The starting design is a nanobody set against a mostly helical patch of a tail fiber assembly protein from Enterobacteriaceae. Every structure and outcome here is a prediction, with no binding experiment behind it.

Target sequence: MKIYYSPSNNAFYSDGISYPALPDDLIEISEARWQDALTKQAEGKVISPGPDGLPVLLDQVVDYTAENIATAQSEYDHATSVINALNEQIQDEDYDGTTEEAVKAELTAWSNYRKELRAYIKAGDGSQMLPSSQSSSGYQ

Starting nanobody: QVQLQESGGGLVQPGGSLRLSCAASGTTLSKHFTGWYRQAPGKERELVASIDTSGYTDYAESVEGRFTISRDNVKNTLYLQMNSLKPEDTAMYYCRDLITQSWGQGTQVTVSS

This is the structural model for those sequences.
């Protein structure tokens, strides 16, 4: 059985299978190289065309950049809702079974978190770690 | 596809006023941090004003008290009211959706004596 690789399709082909269409850039590879690629892919590597057109196995890189910016926006809106609720407790002098001191401490922690989220969004570098929502951020 | 289109730039004397507009499509400005940046010749772009989803505004120190950012959620349009303009405000002004990281094409503001 002969095995081929197409760099343009990033796919393997064999002479034992009938295909509706074949790319015009097929490169014959050894069965050993094909099996090694499949083994490494099963271990989490990504198959990609190399500079010579042969398959190479790379570590998977997950780009969370856009997801992190969107998460920061969602967390900013959530923090705003929490801050508003805490401010209402202070205005009403009704601390829902806790104390004014406890509510003010929580307000400070959430305000600091929201401030960090604001800075994160303005910086626009989603490759950085998202701020933590810890109310006691020095405690860990 | 996000598109941002600035308008309202021009030539103005020191002490004058301009109002910049940014019409948006492909995004909802009320759901994102948005802002105005400027870039003077030979300088990097700088954030001059931003507005968050709840309407909280923030300004660069150099424009505070003179510039006002606002948003019309019905028209999906961001505004920058610029008063008491100075020659150092001369720049290309850009609208940005900070969440999608999309930019407009820019509008030129020139303040000359």
């Amino acid at each position: 059985m002969k095995i081929y690789y197409s760099p343009s399709n990033n796919a393997f082909y064999s002479d034992g299978i009938s295909y509706p269409a074949l790319p015009d850039d097929l490169i014959e590879i050894s069965e050993a190289r094909w099996q090694d690629a499949l083994t490494k892919q099963a271990e989490g590597k990504v198959i990609s065309p190399g500079p010579d057109g042969l398959p190479v196995l790379l570590d998977q890189v997950v780009d969370y950049t856009a997801e992190n910016i969107a998460t920061a926006q969602s967390e900013y809106d959530h923090a705003t809702s929490v801050i508003n609720a805490l401010n209402e407790q202070i205005q009403d002098e009704d601390y829902d079974g806790t104390t004014e001191e406890a509510v003010k401490a929580e307000l400070t922690a959430w305000s600091n978190y929201r401030k960090e989220l604001r800075a994160y969004i303005k910086a626009g570098d989603g490759s950085q770690m998202l701020p933590s929502s810890q109310s006691s951020s020095g405690y860990q | 596809q996000v598109q941002l289109q600035e308008s309202g730039g021009g030539l103005v004397q020191p002490g004058g006023s301009l109002r910049l507009s940014c019409a948006a499509s492909g995004t909802t400005l009320s759901k994102h941090f948005t802002g105005w940046y400027r870039q003077a010749p030979g300088k990097e772009r700088e954030l001059v004003a931003s507005i968050d989803t709840s309407g909280y505004t923030d300004y660069a120190e150099s424009v505070e008290g003179r510039f006002t950012i606002s948003r019309d959620n019905v028209k999906n349009t961001l505004y920058l009211q610029m008063n008491s303009l100075k020659p150092e405000d001369t720049a290309m002004y850009y609208c940005r959706d900070l969440i999608t990281q999309s930019w407009g094409q820019g509008t030129q503001v020139t303040v000359s004596s």

Numbering runs sequentially along each chain, not by an antibody scheme. In the binder's CDR1, F33 lies against target Q73, Y76, R118 and I121, and its backbone hydrogen-bonds to Q73. In CDR2, D52 and T53 hydrogen-bond to target Y76 and D77 respectively, Y56 rests on target R118, and D58 forms a salt bridge with target K122, which framework L47 also touches. In CDR3, L98 meets target I121 and K122, I99 sits among target I69, Q73 and I121, and Q101 hydrogen-bonds to the backbone of target G124.

## Mutant 1: I99Y

What happens when isoleucine 99 in CDR3 becomes tyrosine?

Prediction: I99Y ranks far lower than the starting design, which remains the current lead. The isoleucine fits against target I69, Q73 and I121, whereas the mutant cannot be placed reliably. The ring may be too bulky for that space.

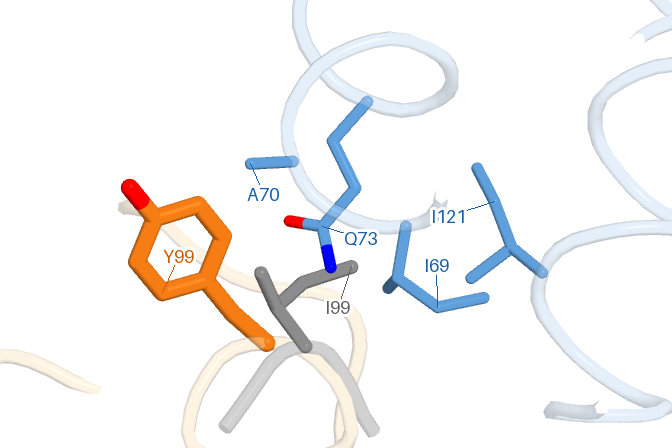
I99Y beside target I69, A70, Q73 and I121, with the old side chain gray, the new one orange and target residues blue. Each close-up shows one of several predicted models, with close polar atoms joined by dashes; some don't hold up in repeat predictions, and the text doesn't count them.

## Mutant 2: S50M/L98M

How do two methionines fare, one in CDR2 and one in CDR3?

Prediction: S50M/L98M is computed to be highly favorable and becomes the current lead. Serine 50 only grazes target K122, while methionine lies against both R118 and K122. Position 98 keeps its contacts with target I121 and K122. A long nonpolar side chain plausibly suits the hydrocarbon stems of arginine and lysine, though neither change is tested alone.

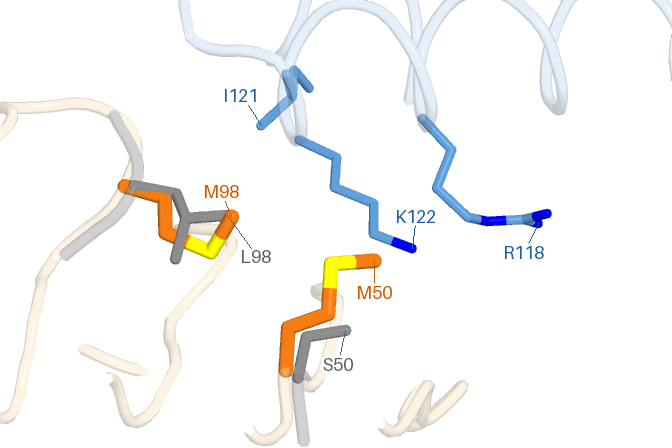
S50M/L98M with target R118, I121 and K122.

## Mutant 3: I99L/Q101S

What if CDR3 takes leucine at 99 and serine at 101?

Prediction: I99L/Q101S is predicted to be strongly deleterious. The changes replace both the isoleucine on target I69, Q73 and I121 and the glutamine bonded to target G124. No dependable pose emerges to show which matters more.

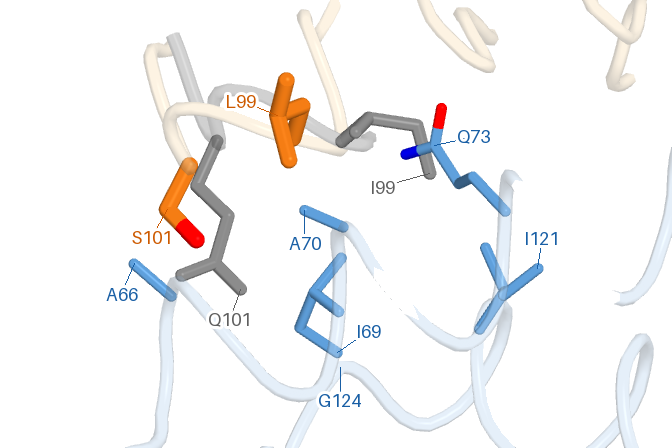
I99L/Q101S with target I69, Q73, I121 and G124.

## Mutant 4: T53S/I99L

Suppose leucine 99 comes with serine at 53 instead?

Prediction: T53S/I99L ranks far lower than the current lead. Serine retains a hydroxyl like the one threonine offers target D77, but the binding geometry is too uncertain to say whether the bond survives. Suspicion falls on the leucine shared with the previous mutant.

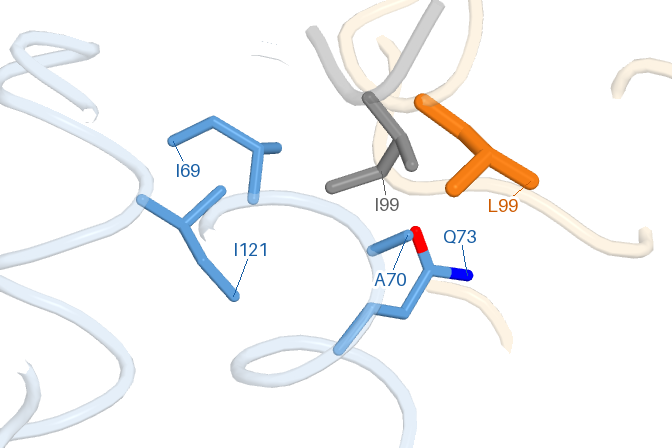
The I99L change with target I69, A70, Q73 and I121.

## Mutant 5: D52G/D58E

What comes of removing one acidic side chain in CDR2 and lengthening another?

Prediction: D52G/D58E ranks higher and is carried forward. Glycine 52 gives up target Y76, but binder S54 now hydrogen-bonds to that tyrosine, and binder T53 gains a bond to target Q73. Glutamate 58 keeps the salt bridge to target K122 and also lies along it. Binder F33 and M50 stop packing against target Q73 and R118, respectively. Glycine may let the loop resettle and glutamate may reach better, but their effects cannot be separated.

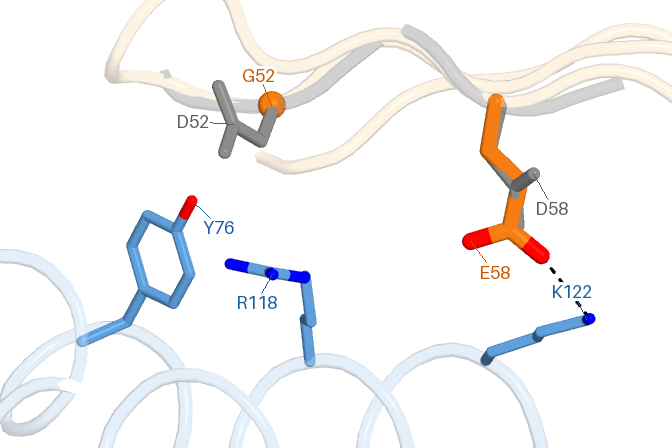
D52G/D58E with target Y76, R118 and K122.

## Mutant 6: S54D

How does a negative charge at binder position 54 play out?

Prediction: S54D is predicted to be beneficial and joins the current lead. Like serine, aspartate hydrogen-bonds to target Y76, but it also presses against that residue and forms a salt bridge with target R114. Gaining a charge partner while keeping the bond probably explains the improvement.

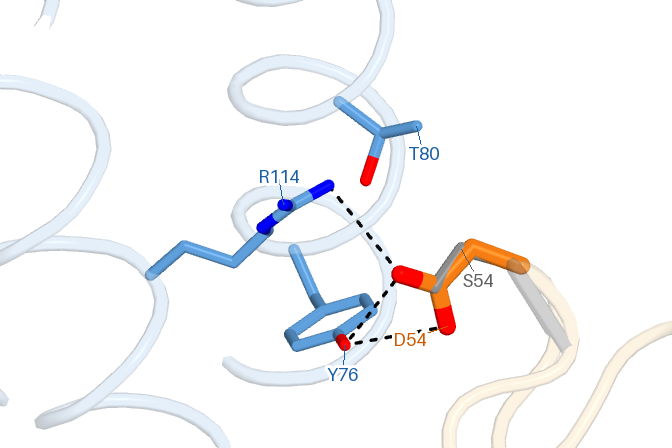
S54D with target Y76, T80 and R114.

## Mutant 7: Y56G/Q101F

What if CDR2 loses an aromatic ring while CDR3 acquires one?

Prediction: Y56G/Q101F is computed to be highly unfavorable. Glycine 56 hardly reaches target R118, which binder M50 and E58 now engage. Phenylalanine 101 trades the bond to target G124 for contact with T65, A66 and I69, while binder M98 and I99 both leave target I121. The new contacts apparently do not repay the losses.

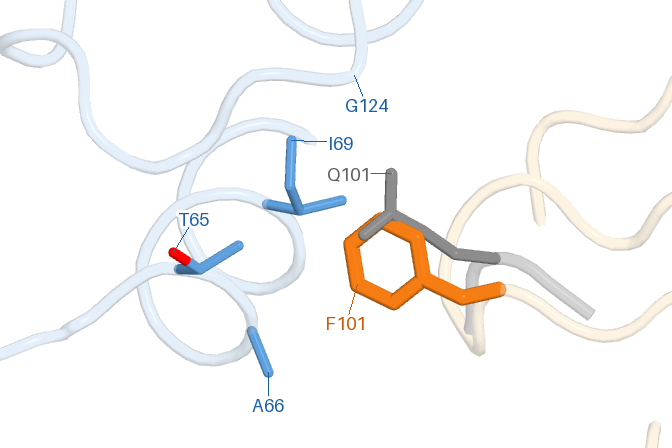
The Q101F change with target T65, A66, I69 and G124.

## Mutant 8: Y56V

Where does valine at 56, by itself, leave the design?

Prediction: Y56V ranks lower. Tyrosine rests on target R118, while valine finds no stable contact. Binder M50 again moves against that arginine and binder E58 forms a salt bridge with it, yet a broad ring seems the better partner.

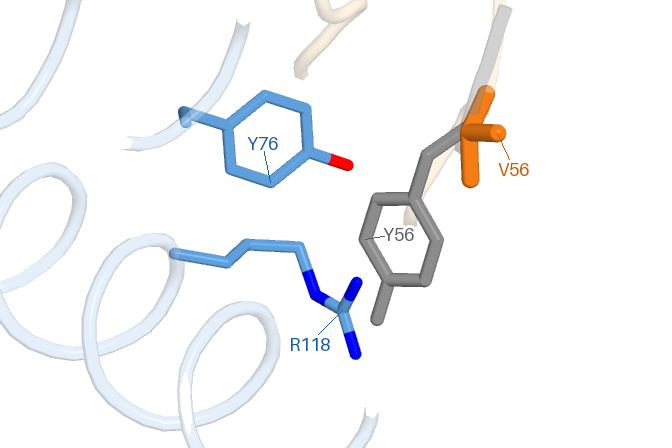
Y56V with target Y76 and R118.

## Mutant 9: F33I

What follows when the CDR1 phenylalanine becomes isoleucine?

Prediction: F33I is predicted to be deleterious. Isoleucine preserves the backbone bond to target Q73 and contact with Y76 and I121, but misses R118. On target K122, binder M98 gains packing as binder E58 loses it. The smaller side chain probably covers this patch less fully.

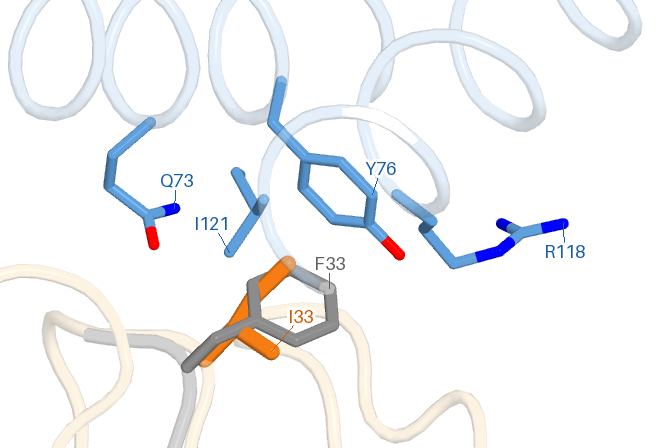
F33I with target Q73, Y76, R118 and I121.

## Mutant 10: F33Y/T53V

And if a hydroxyl is added at 33 and taken away at 53?

Prediction: F33Y/T53V ranks far lower. Tyrosine keeps the phenylalanine's contacts and adds a hydrogen bond to target Y76. Valine, though shaped like threonine, loses the bonds to target Q73 and D77. That loss is the likelier cause, but the pairing leaves tyrosine's effect unknown.

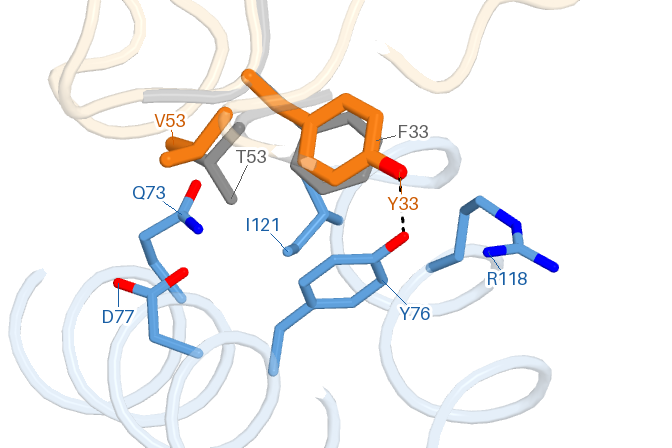
F33Y/T53V with target Q73, Y76, D77, R118 and I121.

## Mutant 11: E58D/I99L

How does a return to aspartate 58 combine with leucine 99?

Prediction: E58D/I99L is computed to be strongly unfavorable. Aspartate holds the salt bridge to target K122 without the packing, and leucine touches target A70 in place of I121. Binder T53 and Q101 lose their bonds to target Q73 and G124, although binder F33 regains packing on Q73. Either change could contribute.

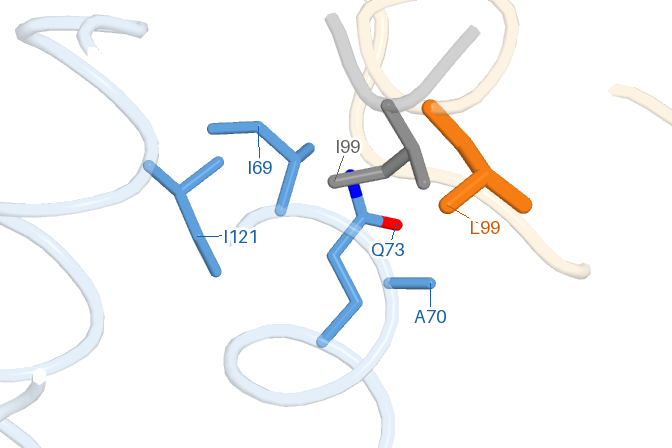
The I99L change among target I69, A70, Q73 and I121.

## Mutant 12: E58F/I99L

What about phenylalanine at 58 alongside leucine 99?

Prediction: E58F/I99L ranks far lower. Phenylalanine cannot reproduce glutamate's salt bridge to target K122, but without a trustworthy pose the contacts cannot explain the result.

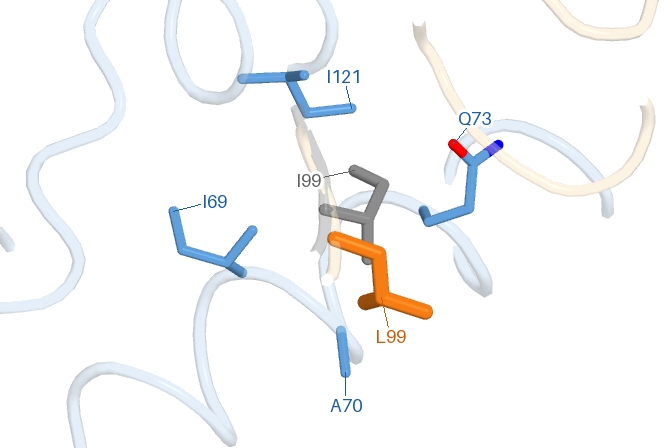
The I99L change, laid onto the earlier design's pose, with target I69, A70, Q73 and I121.

## Mutant 13: I99V

Does trimming one carbon from isoleucine 99 matter?

Prediction: I99V is predicted to be roughly neutral, and the current lead keeps isoleucine. Valine stays on target I69 and Q73 and exchanges I121 for A70. Binder M98 and Q101 pick up target K122 and I69 respectively, perhaps compensating.

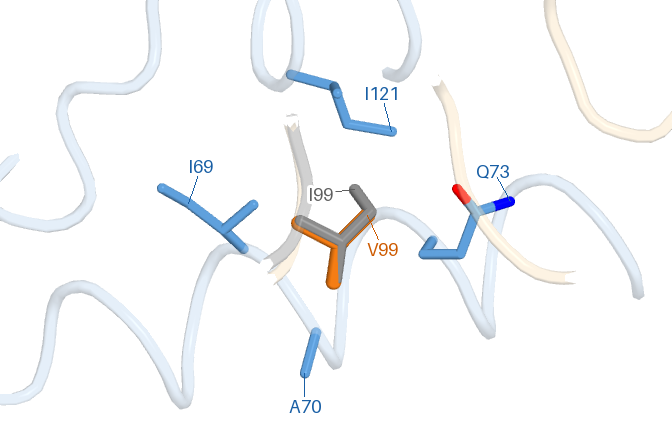
I99V with target I69, A70, Q73 and I121.

## Mutant 14: G52D/I99L

What results from restoring aspartate 52 together with leucine at 99?

Prediction: G52D/I99L is computed to be highly unfavorable. Glycine 52 has no steady target contact to lose, though a side chain there might disturb the loop. The mutant's placement is uncertain, so the two effects stay entangled.

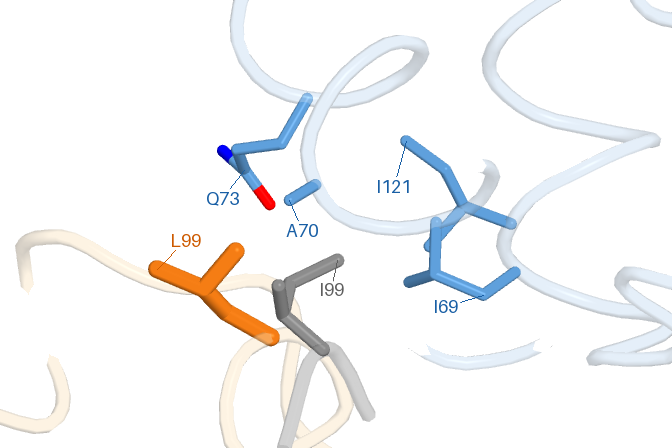
The I99L change beside target I69, A70, Q73 and I121.

## Mutant 15: I99L

What does leucine 99 do on its own?

Prediction: I99L alone ranks far lower, so it could account for the drops in the pairs containing it. Leucine touches target I69, A70 and Q73 just as valine does, so losing I121 is not a sufficient explanation. Here, however, binder T53 also loses its bond to target Q73. Isoleucine and valine both branch at the beta carbon, unlike leucine and tyrosine, and that shape may keep the interface aligned.

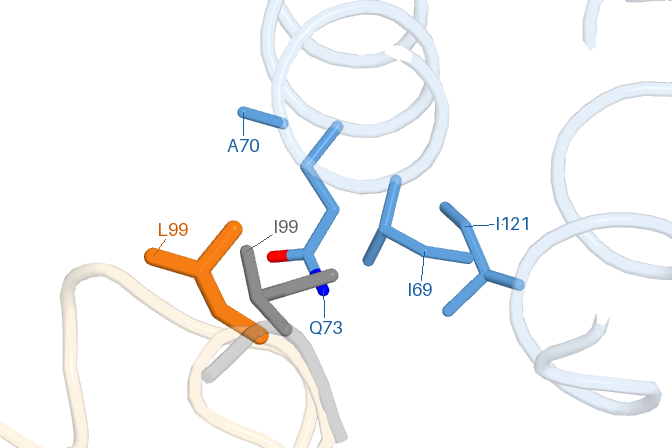
I99L with target I69, A70, Q73 and I121.

## Mutant 16: F33S

How does a small polar residue behave at binder position 33?

Prediction: F33S is predicted to be strongly deleterious. Serine keeps the backbone bond to target Q73 and adds a further hydrogen bond there, but abandons Y76, R118 and I121. With isoleucine's milder drop, this suggests that nonpolar coverage matters here.

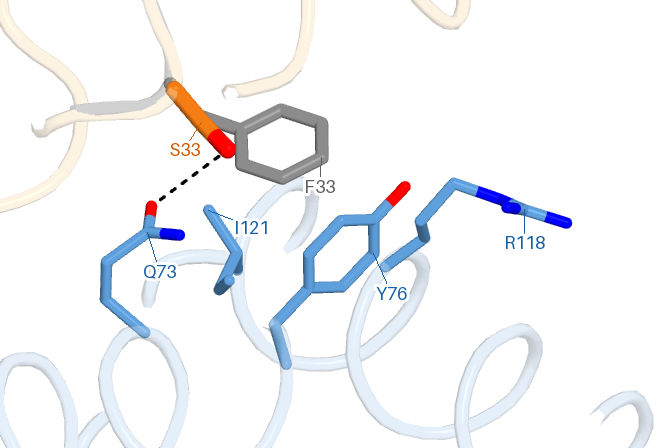
F33S with target Q73, Y76, R118 and I121.

## Mutant 17: F33Q/Q101N

What happens with glutamine at 33 and the shorter amide, asparagine, at 101?

Prediction: F33Q/Q101N ranks far lower than the current lead. Glutamine retains the backbone bond to target Q73 and contact with I121, but loses Y76 and R118. Asparagine no longer bonds to target G124, the pose shifts, and binder E58 stops packing against target K122. Both changes may share the cost.

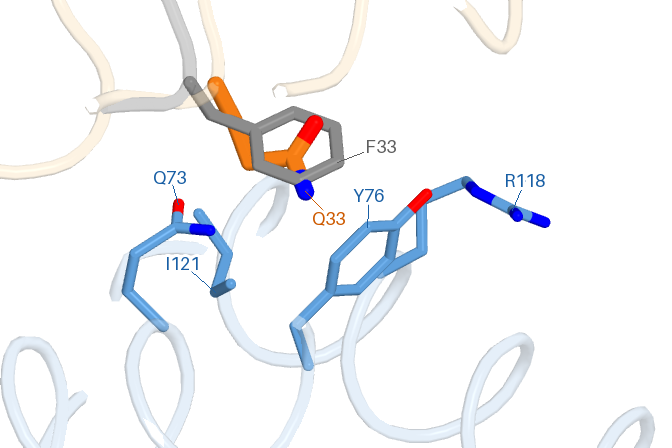
The F33Q change with target Q73, Y76, R118 and I121.

## What this target wants

The best design carries S50M/D52G/S54D/D58E/L98M. It ranks far higher than the start, and its interface is modelled with confidence.

Final nanobody: QVQLQESGGGLVQPGGSLRLSCAASGTTLSKHFTGWYRQAPGKERELVAMIGTDGYTEYAESVEGRFTISRDNVKNTLYLQMNSLKPEDTAMYYCRDMITQSWGQGTQVTVSS

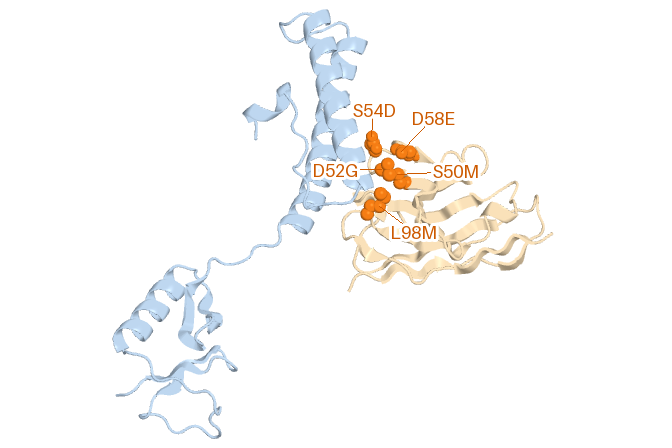
The whole final complex, with the target pale blue, the binder pale orange and the side chains that differ from the start as orange spheres.

The predictions favor a nonpolar core on the binder: phenylalanine 33 across target Y76, R118 and I121, tyrosine 56 on target R118, and a beta-branched isoleucine or valine at 99 against target I69 and Q73. Methionines at 50 and 98, favored as a pair, join binder L47 in covering target K122 and I121.

Around that core, they favor matched polar partners: threonine 53 for target Q73 and D77, and aspartate 54 for target Y76 and R114. Glutamate 58, facing target K122, is favored together with glycine 52. Glutamine 101 keeps its bond to target G124, though its worth is never tested alone.

The predictions argue against leucine or tyrosine at 99, and against smaller, nonaromatic side chains at 33 or 56. Removing the hydroxyl at 53 or the charge at 58 also looks risky, but that evidence comes only from paired changes.